Interviewer: The target is the integration host factor-like helix-two turn-helix domain-containing protein from Streptomycetaceae.

Its sequence: MALPALTAEVRAEAVKKAAAVRKERGEILAQLKDGKVSLKEVLEREGTVVGKVYVRRLLESMPGIGKVRAAQLLDELEISESRRVQGLGARQKERLLELFTPAA

The starting nanobody, numbered sequentially along the chain: QVQLVESGGGMVQPGGSLRLSCAASGFTFGIYHMSWVRRAPGKGPEWVSDILAIYGYTYYADSVKGRFTISRDNAKNTLYLQMNSLKPEDTALYYCVKHKLGRRRDYDSWGQGTQVTVSS

Designer: All structures and binding outcomes here are computational predictions, and none has been measured.

Interviewer: What does Leu52Gln, in the binder's CDR2, do?

Designer: Predicted affinity rises. Leucine only grazes target Pro102, whereas glutamine hydrogen-bonds to the backbone of target Thr101, so a polar amide seems to suit this loop. Binder Arg104 also gains a hydrogen bond to that backbone and contact with target Glu98, and binder Tyr59 settles against target Ala103. Binder Thr28 loses its hydrogen bond to target Glu76. Gln52 is carried forward.

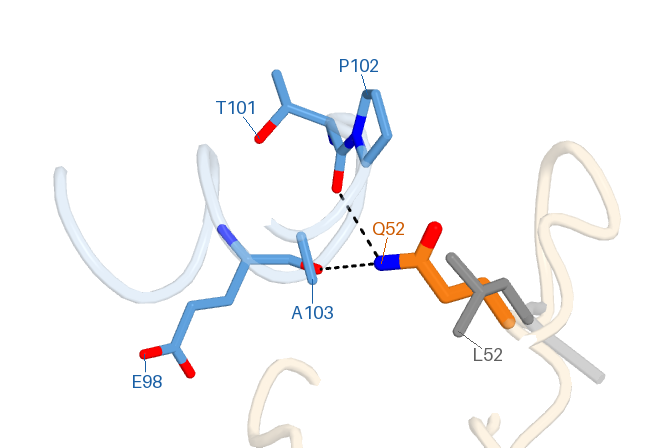
Leu52Gln is shown near target Glu98, Thr101 and Pro102, with the old side chain gray, the new one orange and target residues blue. Here and below, any dashes link polar atoms that lie close in one sampled model; the description keeps to bonds found in a majority of the models.

Interviewer: And Tyr59His, also in CDR2?

Designer: It underperforms the best design so far in silico. Histidine keeps the packing and backbone hydrogen bond with target Ala103 but loses target Pro102, perhaps because its ring is smaller. Binder Arg104 also loses contact with target Glu98. Tyr59 stays.

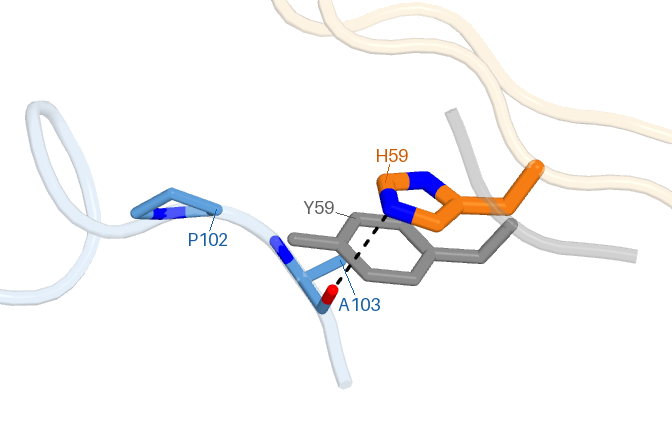
Tyr59His is shown beside target Pro102 and Ala103.

Interviewer: How does Tyr57Arg fare in the same loop?

Designer: Predicted affinity falls sharply. Tyrosine rests against target Pro102, while arginine only skims that stretch. Aromatic rings pair well with proline, and a flexible, charged chain is probably a poor substitute. Despite some new contacts elsewhere, binder Arg104 also lets go of target Glu98 and Thr101. The replacement is dropped.

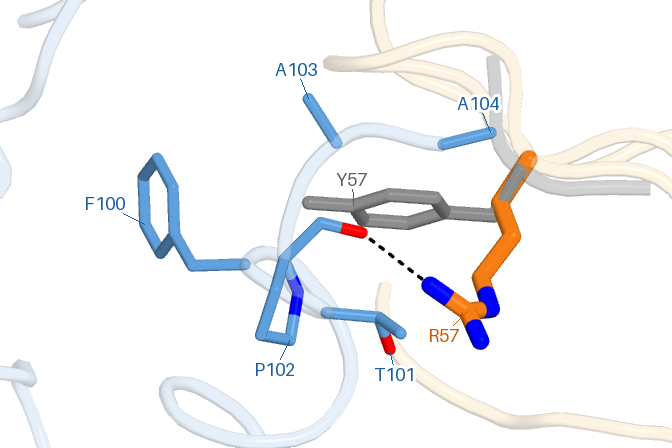
Tyr57Arg is shown with target residues Phe100 through Ala104.

Interviewer: What about Thr28Ile, in CDR1?

Designer: This variant is more likely to bind, by the model. Threonine now makes only glancing contact with target Gln72 and Glu76, whereas isoleucine lies against both. These helix residues have polar tips, but their carbon stems can plausibly support a larger nonpolar neighbour. The gain comes despite binder Arg103 approaching the similarly charged target Arg95. Ile28 joins Gln52.

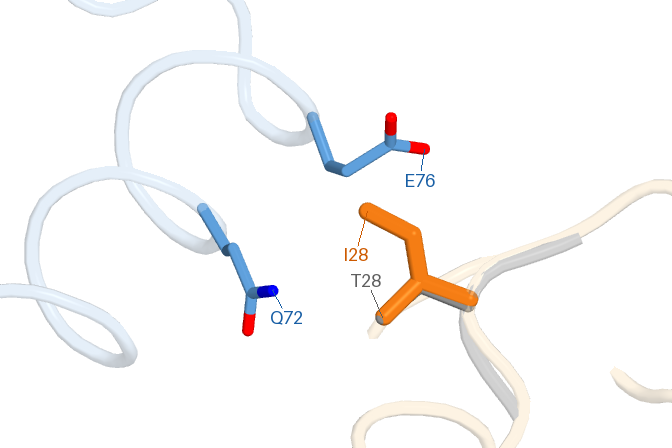
Thr28Ile is shown beside target Gln72 and Glu76.

Interviewer: What happens with Tyr32His/Gln52Leu, spanning CDR1 and CDR2?

Designer: The pair underperforms in silico. Histidine loses tyrosine's hydrogen bond to target Glu76, and the return to leucine removes the one to the backbone of target Thr101. The earlier result at position 52 suggests that leucine contributes, but histidine's share is unknown. Neither replacement is kept.

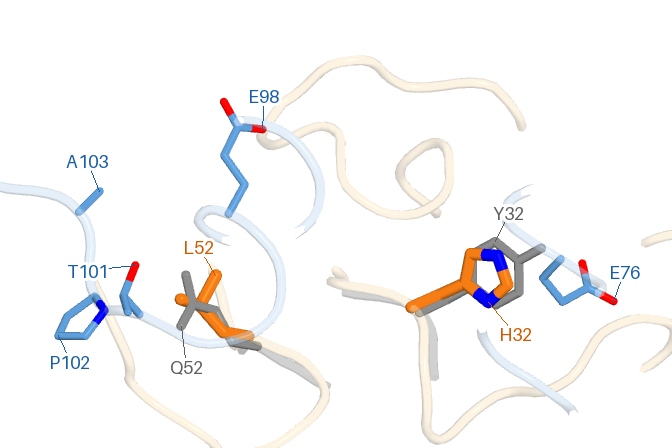
Tyr32His/Gln52Leu is shown with target Glu76, Thr101 and Pro102.

Interviewer: And Tyr57Thr/Tyr59Gln, both in CDR2?

Designer: By the model, this variant is far less likely to bind. The tyrosines cover target Thr101, Pro102 and Ala103, and removing both rings may leave that loop unsupported. The variant cannot be placed reliably on the target, so its contacts are unknown, and the two effects cannot be separated. Both tyrosines remain.

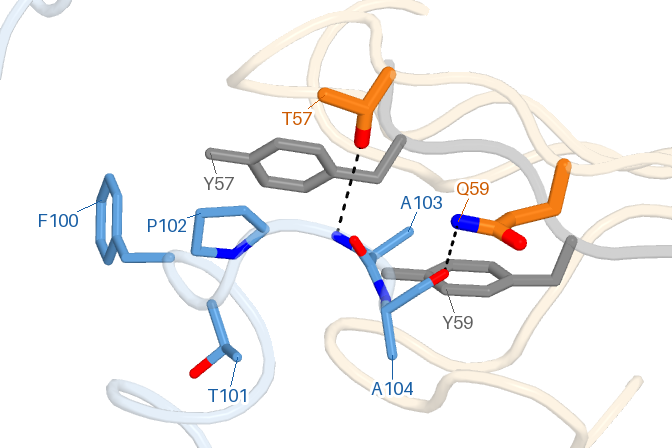
Tyr57Thr/Tyr59Gln is shown along target residues Phe100 through Ala104.

Interviewer: What comes of Ile54Phe/His99Gln, in CDR2 and CDR3?

Designer: It outperforms the best design so far in silico. Isoleucine contacts target Leu99 and Phe100. Phenylalanine keeps both and reaches target Ile65 and Leu73, apparently filling this hydrophobic patch more fully. Binder Leu101 also gains contact with target Leu99, and binder Arg104 forms a salt bridge with target Glu98. Binder position 99 has no consistent target contact before or after. The contacts point toward Phe54, but an indirect effect of Gln99 cannot be excluded. Both are carried forward.

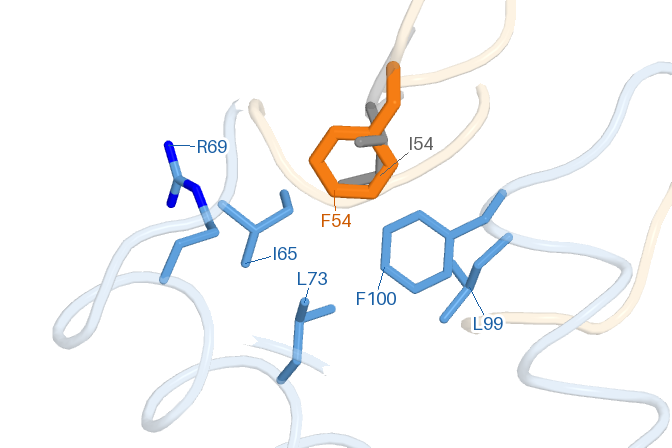
Ile54Phe is shown among target Ile65, Leu73, Leu99 and Phe100.

Interviewer: How about Tyr55Gly/Tyr57Arg, within CDR2?

Designer: Predicted affinity falls steeply, and no dependable bound arrangement emerges. Binder Tyr55 normally touches target Pro63 and Phe100 and hydrogen-bonds to the Pro63 backbone, while binder Tyr57 covers target Pro102. Glycine removes a side chain and may loosen the loop, but Tyr57Arg is already damaging alone, so glycine's part is unclear. The pair is discarded.

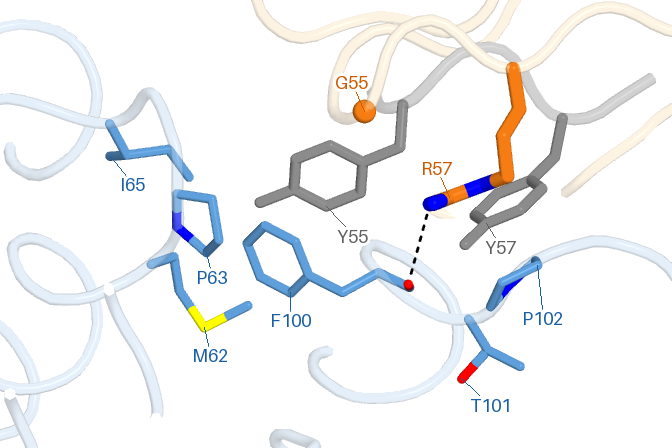
Tyr55Gly/Tyr57Arg is shown with target Pro63, Phe100 and Pro102.

Interviewer: What does Tyr32His/Gln52Leu do now that the binder carries Phe54 and Gln99?

Designer: It again underperforms in silico. The hydrogen bonds to target Glu76 and Thr101 disappear, and binder Arg104 loses both its salt bridge to target Glu98 and its own bond to Thr101. New backbone hydrogen bonds elsewhere apparently do not compensate. Tyr32 and Gln52 stay.

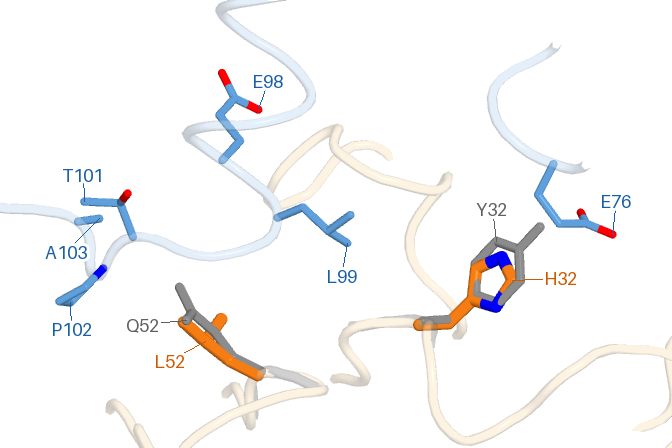
Tyr32His/Gln52Leu is shown near target Glu76, Glu98, Thr101 and Pro102.

Interviewer: And Leu101Tyr, in the binder's CDR3?

Designer: That makes binding much less likely, by the model. Leucine nestles among target Glu76, Leu77 and Leu99, and its backbone hydrogen-bonds to target Arg95. Tyrosine may be too bulky or polar for this spot between helices, though there is no trustworthy structure of the variant complex to confirm it. Leucine is retained.

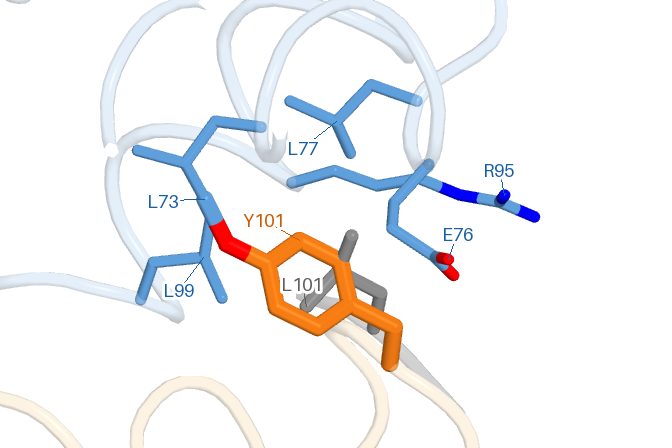
Leu101Tyr is shown among target Glu76, Leu77, Arg95 and Leu99.

Interviewer: What is the result of Tyr32Arg, in CDR1?

Designer: Predicted affinity falls, even though the hydrogen bond to target Glu76 becomes a salt bridge. Binder Ile28 loses contact with that glutamate, and binder Arg104 loses its salt bridge to target Glu98. The new charge pair seems to cost more in surrounding contacts than it provides, and it is not kept.

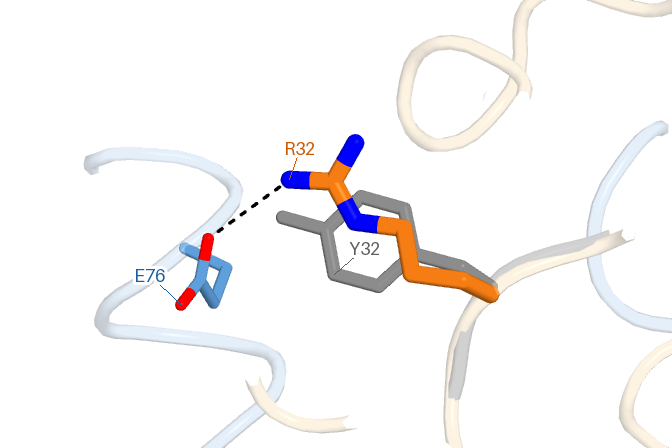
Tyr32Arg is shown beside target Glu76.

Interviewer: Back in CDR2, what about Tyr57Lys?

Designer: It underperforms by a wide margin in silico. Tyrosine's contact with target Pro102 vanishes, and lysine finds no lasting partner. As with arginine, a long, positive side chain appears unable to stand in for a flat ring. Tyr57 stays.

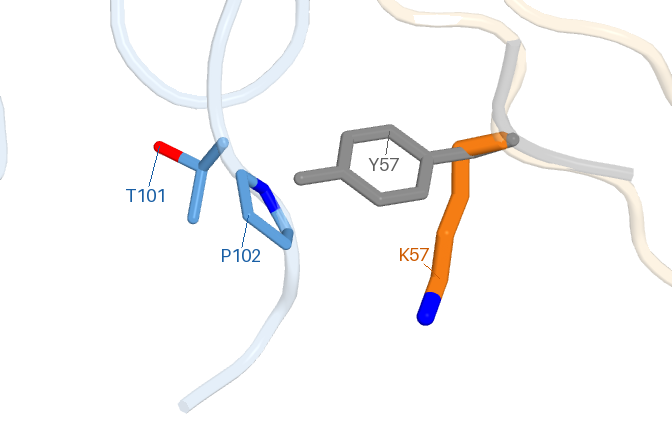
Tyr57Lys is shown with target Thr101 and Pro102.

Interviewer: How does Arg104Lys, in CDR3, turn out?

Designer: There is a large fall in predicted affinity. Lysine still lies against target Glu98 and Ala103, but lacks the salt bridge to Glu98 and the hydrogen bond to the backbone of target Thr101. Binder His33 also loses its bond to the Glu98 backbone. Charge alone seems insufficient, probably because arginine's broad guanidinium group can serve both partners at once. Arg104 remains.

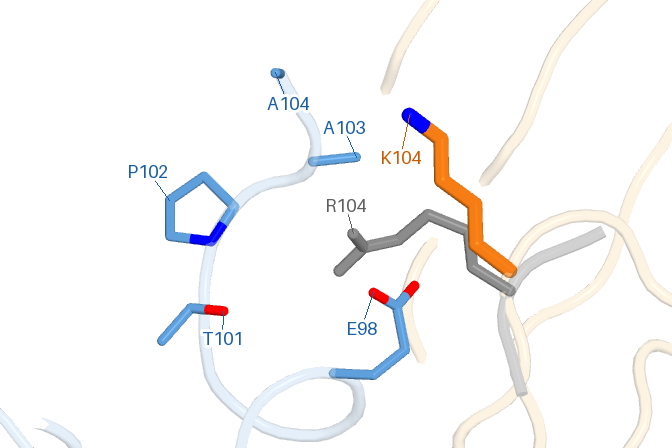
Arg104Lys is shown near target Glu98, Thr101 and Ala103.

Interviewer: And Tyr55Ala, in CDR2?

Designer: The model makes this variant far less likely to bind. Tyrosine spans target Pro63 and Phe100 and bonds to the proline's backbone, while alanine maintains no contact, presumably being too short. Position 55 therefore appears to matter in its own right, and alanine is rejected.

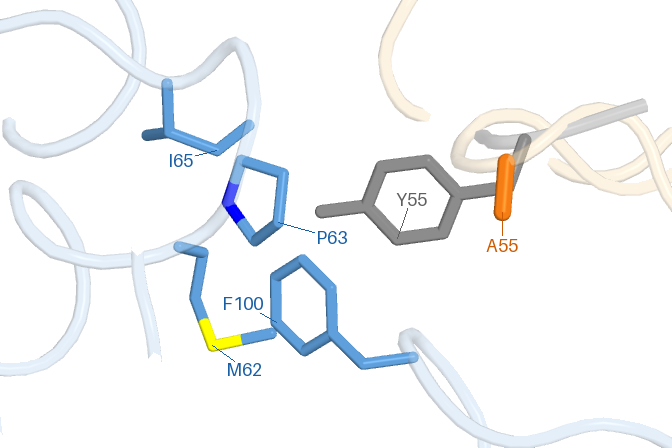
Tyr55Ala is shown with target Met62, Pro63, Ile65 and Phe100.

Interviewer: What does Leu101Asp do in CDR3?

Designer: It heavily underperforms in silico, leaving the bound arrangement uncertain. Aspartate would put a negative charge beside target Glu76 and remove the nonpolar surface that meets target Leu77 and Leu99. Together with the tyrosine result, this suggests a site suited to a medium-sized hydrophobic side chain. Leu101 stays.

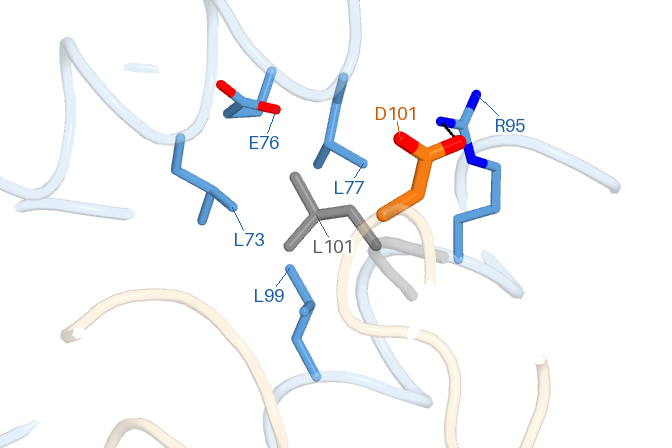
Leu101Asp is shown among target Glu76, Leu77, Arg95 and Leu99.

Interviewer: How does Tyr55Met fare in CDR2?

Designer: Predicted affinity falls a long way. Methionine still touches target Phe100 but loses the packing and hydrogen bond at target Pro63. Binder Arg104 also loses its polar links to target Glu98 and Thr101. Hydrophobic bulk alone seems unable to replace the ring and its hydroxyl, so tyrosine is kept.

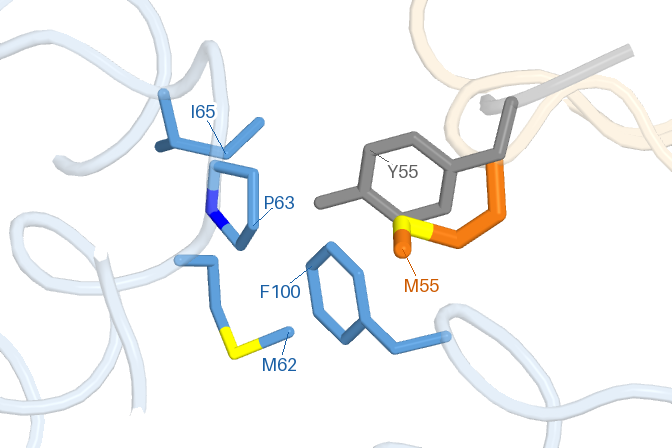
Tyr55Met is shown beside target Met62, Pro63, Ile65 and Phe100.

Interviewer: Which design is best overall?

Designer: The one carrying Thr28Ile/Leu52Gln/Ile54Phe/His99Gln, which far outperforms the starting design in silico.

Its sequence: QVQLVESGGGMVQPGGSLRLSCAASGFIFGIYHMSWVRRAPGKGPEWVSDIQAFYGYTYYADSVKGRFTISRDNAKNTLYLQMNSLKPEDTALYYCVKQKLGRRRDYDSWGQGTQVTVSS

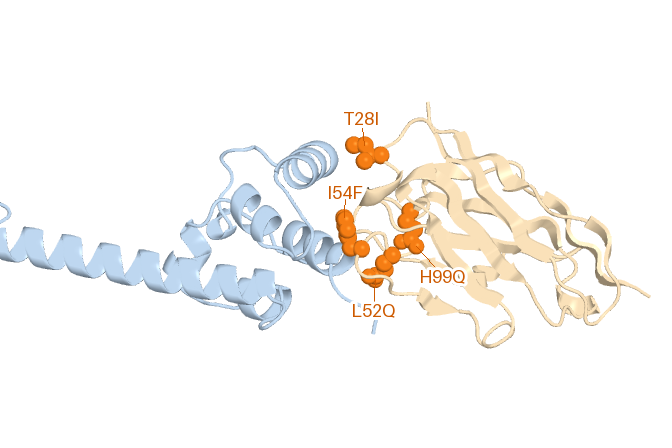
The whole final complex is shown with the target pale blue, the binder pale orange and the side chains that differ from the start as orange spheres.

Interviewer: What does this target want from a binder?

Designer: The predictions favor an aromatic CDR2. Binder Tyr55 meets target Pro63 and Phe100, Tyr57 covers target Pro102, and Tyr59 holds target Ala103. Binder Phe54 fills the neighbouring hydrophobic patch, although its benefit is only seen together with Gln99. At position 52, they favor glutamine over leucine, with its amide bonding to the target backbone.

In CDR3, they favor leucine at binder position 101, between the target's helices, and arginine at 104, linking target Glu98 and Thr101. In CDR1, they favor nonpolar Ile28 and hydrogen-bonding Tyr32 around target Glu76. Binder Ile31, His33 and Arg103 also make contact, but no variant tests them.

The single replacements most costly to predicted affinity remove the ring at binder position 55 or 57, put tyrosine or aspartate at 101, or exchange arginine for lysine at 104. The predictions also argue against choosing by charge alone, since neither keeping the charge at 104 nor adding a salt bridge at 32 preserves the surrounding contacts.